Scientist: The target is an SCP2 domain-containing protein from Chironomus: MGLISEAEAFPKIQARLDKVDPNNQKVVHVFKLKIQQNGAIVKTMMLDLVKIKFYEGDEEAECTLVLDDALLNDIVFKRTDGMEELKDGRLVVEGNVELLMKLKEALSGPPPS

The starting antibody Fv, with heavy (H:) and light (L:) chains each numbered sequentially, is: VH: QVQLVQSGAEVKKPGASVKVSCKASGYTFTSYLMHWVRQAPGQGLEWIGKILPGDGRTHFNQKFEDRATLTVDRSTSTVYMELSSLRSEDTAVYYCAKFGNTAKDYWGQGTTVTVSS VL: DIQMTQSPSSLSASVGDRVTITCRTSGNILVFLAWYQQKPGKAPKLLIYNANRLADAVPSRFSGSGSGTDYTLTISSLQPEDFATYYCQHLYSPPYTFGGGTKVEIK

Folding the sequences together gives this model.
Amino acid sequence: MGLISEAEAFPKIQARLDKVDPNNQKVVHVFKLKIQQNGAIVKTMMLDLVKIKFYEGDEEAECTLVLDDALLNDIVFKRTDGMEELKDGRLVVEGNVELLMKLKEALSGPPPS
Amino acid sequence: QVQLVQSGAEVKKPGASVKVSCKASGYTFTSYLMHWVRQAPGQGLEWIGKILPGDGRTHFNQKFEDRATLTVDRSTSTVYMELSSLRSEDTAVYYCAKFGNTAKDYWGQGTTVTVSS
Amino acid sequence: DIQMTQSPSSLSASVGDRVTITCRTSGNILVFLAWYQQKPGKAPKLLIYNANRLADAVPSRFSGSGSGTDYTLTISSLQPEDFATYYCQHLYSPPYTFGGGTKVEIK
């Protein structure tokens, strides 16, 4: 424990994954989150939407997001728009950006029941 | 080290088909998009399409959608690009490539396809 | 489809010159633009990704800027090995179109 997002954002991400219906899943891809503090990566998380799991790891992914701990928290709790943070350089995306847009659309609605 | 090795040069007549291979090594083949790009003599770069080898999903530039096919052989880590109903304007160097919003790109050596009567 | 208008189509410059190449897009691509260098008979080589991030092993004299629809590649002090053709490409959504290219020639 040492990250704000670990205490706050991670449980919310997990709760949303727990409600995913694998038979009606719009985004079936693997994402990686590289979480920074003071400019250094301090934790890497896998958001695996093929296996529907969120866990610490550094596996290969088609889309990787690099951002500060506080920013991850702000995005998950909808205190800022991730697209504005891209333009400002606080969010860095590597890989297949099309997947990020699909993920954003999937997260804009209510969690699946 | 990542390596993309393509099949050799082809000479074809109009109306024929060509199938170019791209063998990948040095990375997890099934996890990353493979792109195809061509360049006619003295011309710019033209994106043809992409495939995700893990599940075989493809997307093509609409210009090629009716004539281009991308397939994979996962056991040999090889992508194949087939272009049918060839015309003289399809004469080009064809590249496979691994790129996309990252600090490194990898390109095959290119395959020259010549279409002439 | 997003069209890429690259200018100039060619330019002549001397070693040591500052060179600027522009790429304008027909739609907003946020920051998802790459710049490539290509020499005759060779595959393209990535210089810049995400508009302003330097690719691996690329000299710091290369830089990129822009967001939205207007992007610029700058070479701060042209070297003999920089005489080549340069292409922009967007990677926002398929088709991933390229600009028409800019040939940088010796004056």

Colleague: All structures and binding changes here come from a model's assessment of each variant, not from measurement.

Scientist: H:L52 grazes target E62, and L:F32 packs against target L86, V93 and V97. Is predicted binding lost with H:L52->F + L:F32->G?

Colleague: Yes, it declines sharply, with no reliable complex. Glycine may leave that hydrophobic patch uncovered, but this variant cannot separate the edits.

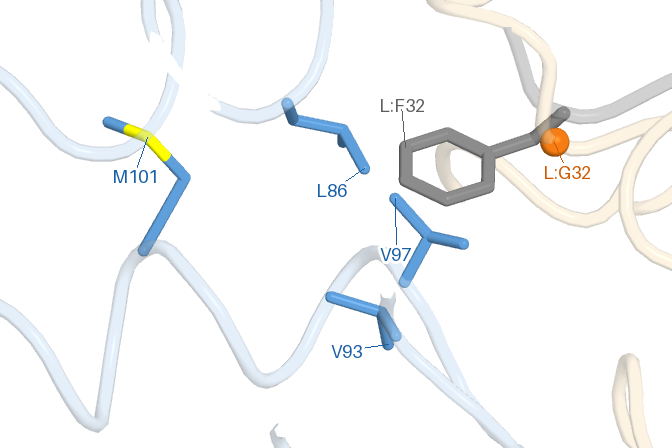
L:F32->G beside target L86, V93, V97 and M101, with the old side chain gray, the new residue orange and the target blue. Each close-up shows one of several predicted models, with close polar atoms joined by dashes; the text goes by what most predictions agree on, which may be fewer bonds.

Scientist: H:T28 hydrogen-bonds to target E60, and L:R53 rests on V92. Does H:T28->G + L:R53->E compromise predicted binding?

Colleague: Yes, severely, and the pose becomes uncertain. Losing the hydroxyl could matter, as could adding an acid near an acidic surface.

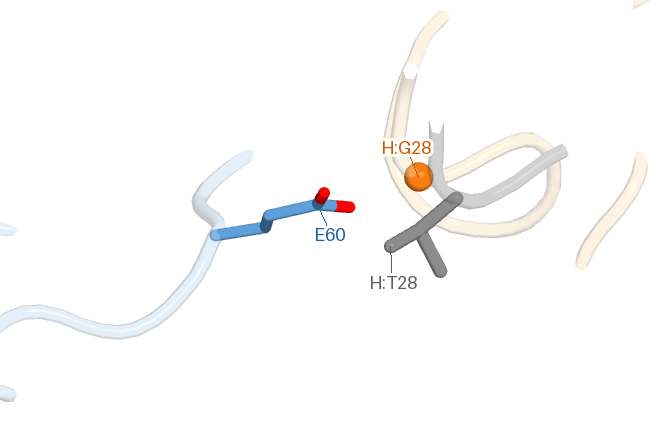
H:T28->G beside target E60.

Scientist: Framework residue L:Y49 brushes target E94, while L:Y92 lightly touches V97, E98 and M101. How does L:Y49->R + L:Y92->N affect the computed favourability of binding?

Colleague: It goes far down, leaving no dependable pose. Such faint contacts don't explain that, though either ring might support the neighbouring loops.

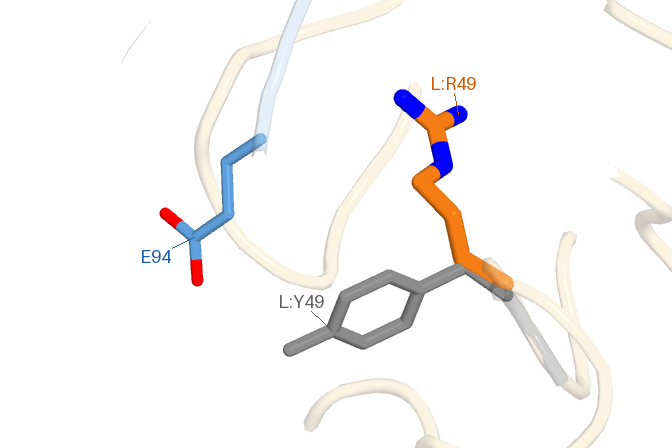
L:Y49->R near target E94, overlaid on the earlier pose.

Scientist: Is predicted binding lost with L:F32->S + L:Y49->A, replacing the ring on target L86, V93 and V97 and the one by E94?

Colleague: Yes, it drops steeply, and the model cannot place the antibody reliably. Serine seems poor cover for a hydrophobic patch, although the alanine may contribute.

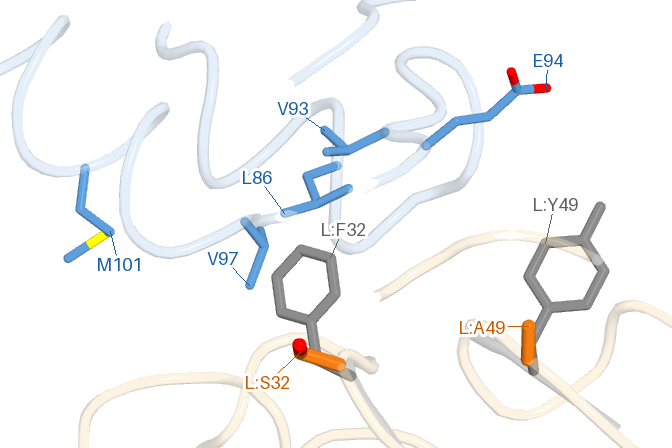
L:F32->S + L:Y49->A with target L86, V93, E94, V97 and M101.

Scientist: L:N50 in CDR-L2 hydrogen-bonds to the backbone of target V93. Does L:N50->S compromise predicted binding?

Colleague: No, it roughly matches the reference, which stays. Serine only skims V93, but H:N101 now bonds to that backbone and packs against V97, giving up some contacts with E94 and G95. That shift probably compensates.

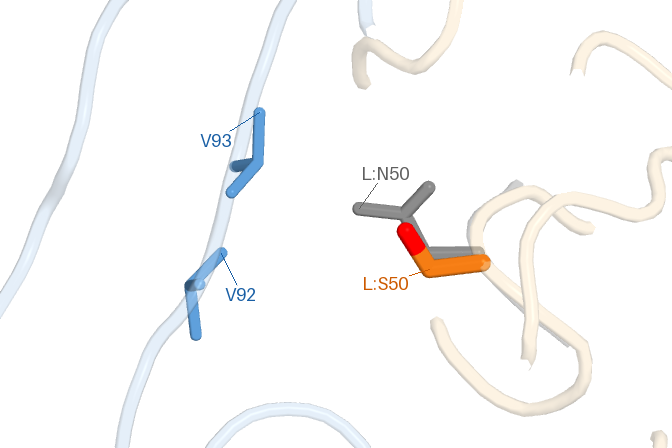
L:N50->S beside target V92 and V93.

Scientist: How does H:L52->F alone, where the CDR-H2 leucine grazes target E62, affect computed favourability?

Colleague: It goes up, and this becomes the reference. Phenylalanine packs against E62, and H:R57 gains a salt bridge to it. The larger ring probably fills space leucine leaves open. This also points to L:F32->G as the trouble in the first variant.

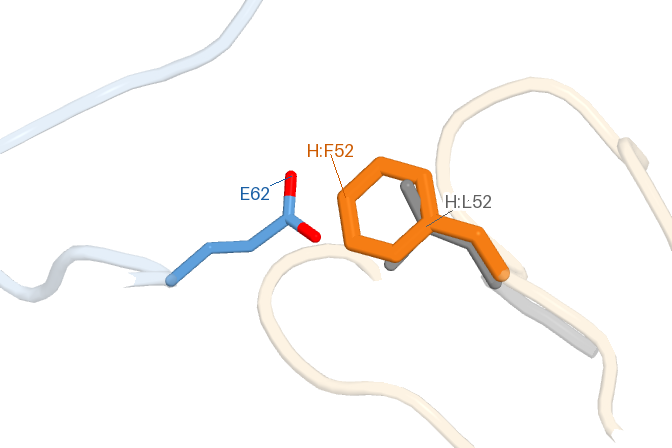
H:L52->F beside target E62.

Scientist: H:K50 forms a salt bridge with target E98, and L:V31 packs against L86. Is predicted binding lost with H:K50->R + L:V31->S?

Colleague: Yes, it declines heavily, with no trustworthy pose. Arginine keeps the charge but may fit badly, or serine may give up useful hydrophobic contact.

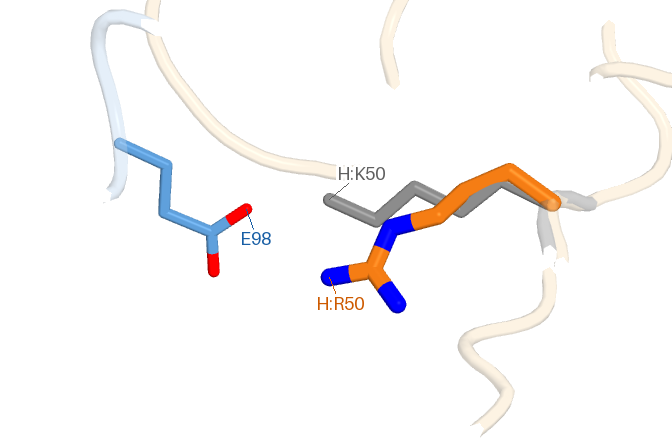
H:K50->R beside target E98, overlaid on the earlier pose.

Scientist: L:N50 bonds to target V93's backbone, and L:Y92 skims V97, E98 and M101. Does L:N50->R + L:Y92->R compromise predicted binding?

Colleague: Yes, greatly, and no convincing complex emerges. Long, charged side chains may suit these partly hydrophobic spots poorly, despite the nearby acids.

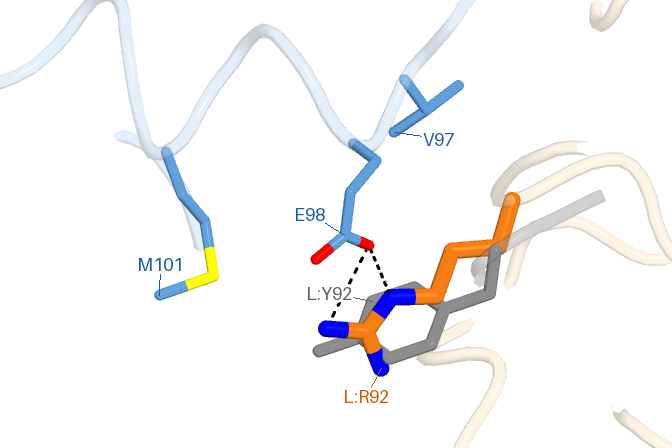
L:Y92->R near target V97, E98 and M101.

Scientist: H:L33 lies against target N96, and L:V31 against L86. How does H:L33->R + L:V31->D affect computed favourability?

Colleague: It goes far down, and the placement is unreliable. Both edits put charge where a nonpolar side chain packs, so either could carry a cost for shedding water.

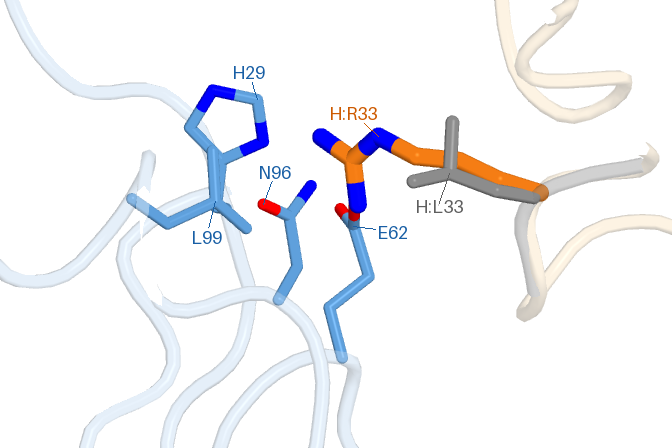
H:L33->R near target H29, E62, N96 and L99, overlaid on the earlier pose.

Scientist: H:D55 in CDR-H2 has no persistent target contact. Is predicted binding lost with H:D55->R?

Colleague: Yes, it falls drastically, with no settled pose. The contacts offer no explanation; perhaps the aspartate shapes the loop or balances its charge.

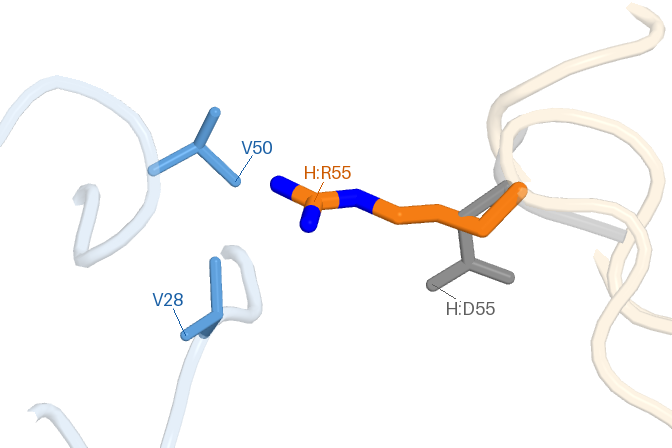
H:D55->R near target V28 and V50, overlaid on the earlier pose.

Scientist: H:L33 meets target N96. H:N101 in CDR-H3 packs against E94 and G95, bonding to G95's backbone through both its own backbone and its side chain. Does H:L33->I + H:N101->S compromise predicted binding?

Colleague: Yes, badly, leaving the pose in doubt. Serine may be too short to replace the amide, and isoleucine branches differently from leucine. Their shares are unclear.

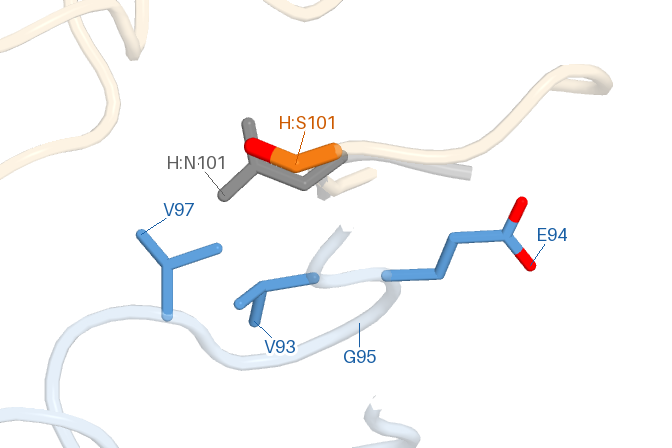
H:N101->S with target V93, E94, G95 and V97.

Scientist: L:F32 covers target L86, V93 and V97, with L:Y92 at the edge of that patch. How does L:F32->M + L:Y92->H affect computed favourability?

Colleague: It goes down greatly, without a credible complex. Hydrophobicity alone may not replace a flat, rigid ring, though the histidine could also be responsible.

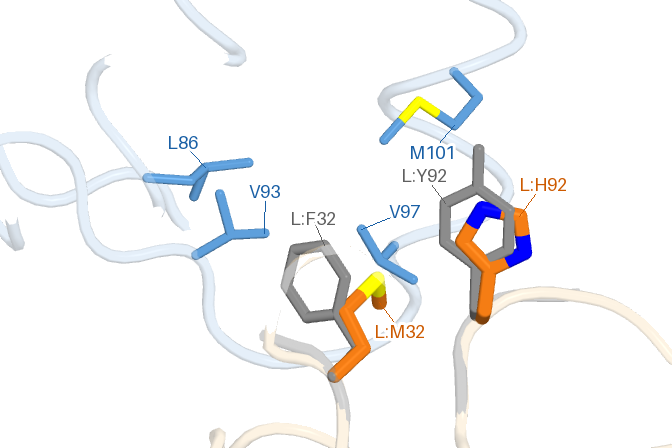
L:F32->M + L:Y92->H with target L86, V93, V97 and M101, overlaid on the earlier pose.

Scientist: H:Y32 in CDR-H1 packs against target E60 and hydrogen-bonds to it. Is predicted binding lost with H:Y32->H?

Colleague: No, it's about preserved, and the reference stays. Histidine keeps both interactions, presumably because it too is a ring that can donate a hydrogen bond.

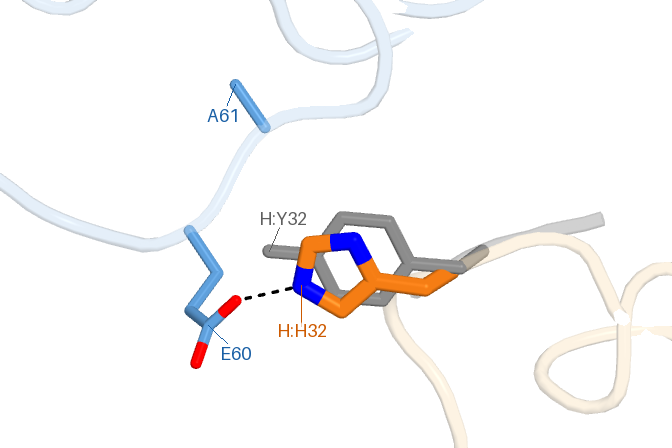
H:Y32->H beside target E60 and A61.

Scientist: L:V31 sits against target L86, and L:P94 in CDR-L3 against E98. Does L:V31->I + L:P94->S compromise predicted binding?

Colleague: No, it's an improvement, and both edits enter the reference. Isoleucine reaches K87 as well as L86. The serine backbone hydrogen-bonds to E98, and L:Y96 gains packing there. Isoleucine's extra carbon and the backbone NH that proline lacks could each help.

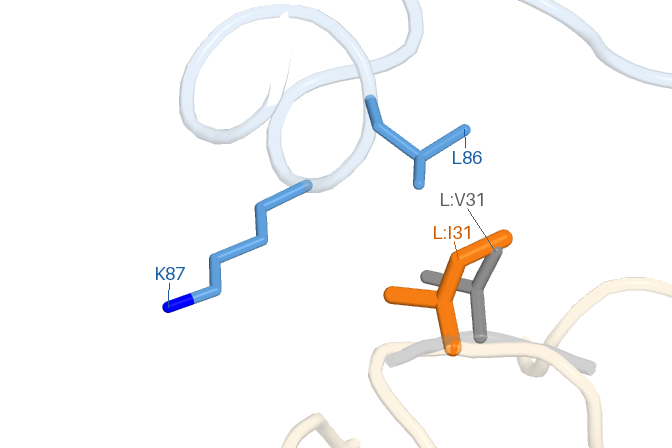
L:V31->I beside target L86 and K87.

Scientist: H:Y32 packs and bonds with target E60, and L:R53 rests on V92. How does H:Y32->A + L:R53->I affect computed favourability?

Colleague: It goes far down. Alanine has no lasting contact, isoleucine only brushes V92, and L:F32 loses its packing with V93. Both replacements seem too short to do the old jobs.

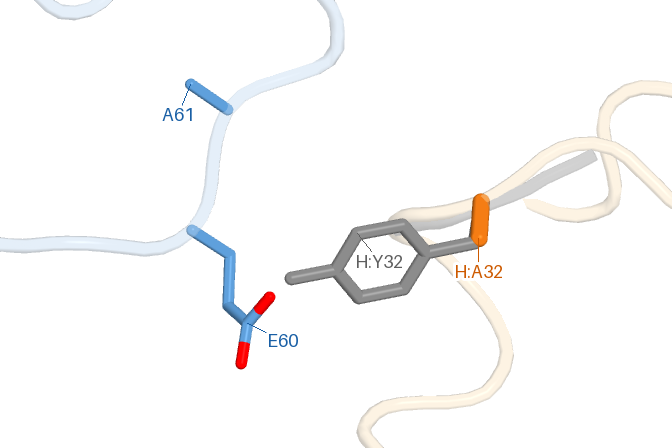
H:Y32->A near target E60 and A61.

Scientist: H:N101 now packs against target E94 and V97 while bonding to G95. Is predicted binding lost with H:N101->S alone?

Colleague: Yes, it declines. Serine keeps only the backbone-to-backbone bond with G95. H:G100 loses its own bond to G95, and H:T28 its packing with E60, although L:Y49 gains a bond to E94. The asparagine probably helps seat CDR-H3.

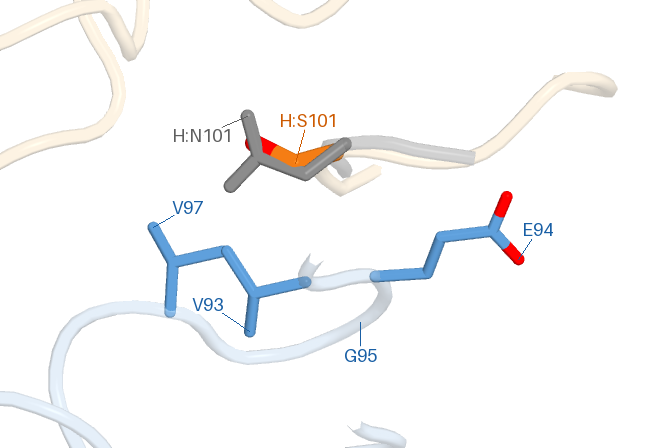
H:N101->S with target V93, E94, G95 and V97.

Scientist: H:Y32 packs and bonds with target E60, and H:R57 forms a salt bridge with E62. Does H:Y32->H + H:R57->D compromise predicted binding?

Colleague: No, it's an improvement, and becomes the reference. Histidine keeps the bond, but it and H:T28 no longer pack against E60. Aspartate makes no stable contact, while H:N101 gains packing with G95. Histidine alone changes little in an earlier reference, which hints at the aspartate, but the contacts don't explain why giving up a salt bridge would help.

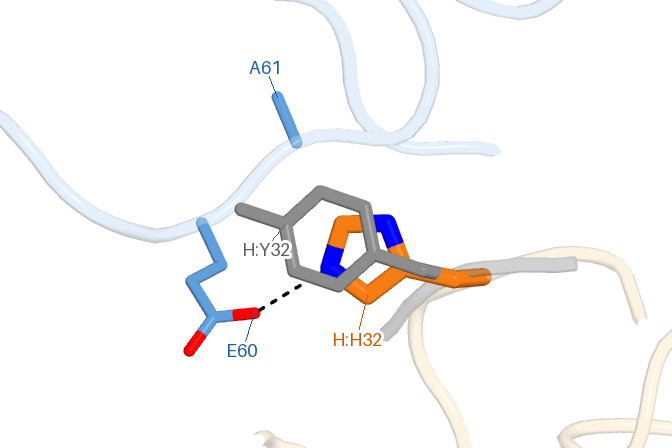
H:Y32->H beside target E60 and A61.

Scientist: L:N50 still bonds to target V93's backbone. How does L:N50->M affect computed favourability?

Colleague: It goes down sharply, and the pose is no longer dependable. With serine tolerated and the arginine variant also faring badly, this site probably wants something short and polar.

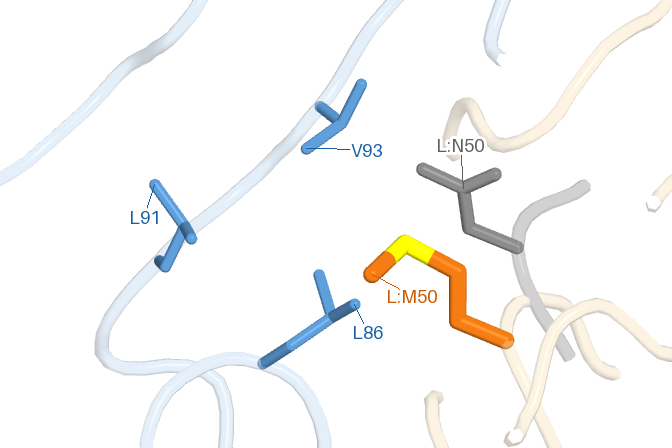
L:N50->M near target L86, L91 and V93.

Scientist: Which design is best overall?

Colleague: The one carrying H:Y32->H + H:L52->F + H:R57->D + L:V31->I + L:P94->S. It is predicted to bind far better than the start, with a confidently modelled interface: VH: QVQLVQSGAEVKKPGASVKVSCKASGYTFTSHLMHWVRQAPGQGLEWIGKIFPGDGDTHFNQKFEDRATLTVDRSTSTVYMELSSLRSEDTAVYYCAKFGNTAKDYWGQGTTVTVSS VL: DIQMTQSPSSLSASVGDRVTITCRTSGNILIFLAWYQQKPGKAPKLLIYNANRLADAVPSRFSGSGSGTDYTLTISSLQPEDFATYYCQHLYSSPYTFGGGTKVEIK

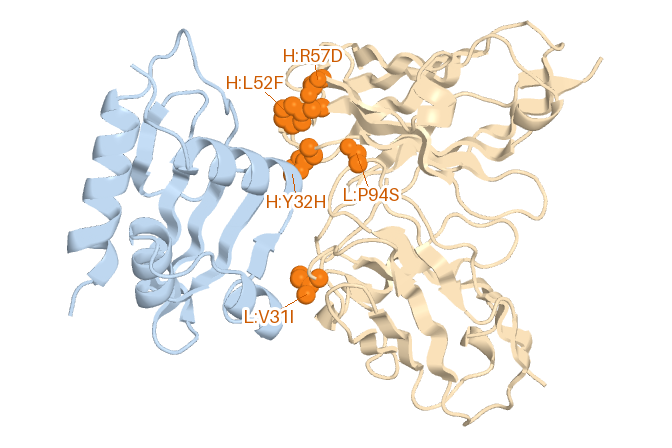
The final complex, with the target pale blue, the binder pale orange and side chains that differ from the start as orange spheres.

Scientist: What does this target want from a binder?

Colleague: The predictions favour hydrophobic cover from L:L30, L:I31 and L:F32 over target M83, L86, V93 and V97. The exposed backbone at V93 and G95 suits short polar side chains, L:N50 and H:N101, with L:R53 lying along V92.

Among the target's acids, E60 takes hydrogen bonds from H:T28 and a polar ring at H:32, and E62 takes aromatic packing from H:F52. E98 pairs with H:K50 and accepts hydrogen bonds from L:Y96 and the L:S94 backbone.

The predictions argue against shortening H:N101, lengthening L:N50 and, less certainly because those edits come in pairs, removing the rings at L:F32, L:Y49 or L:Y92. They also discourage adding arginine just because the surface is acidic: every variant that introduces one fares much worse.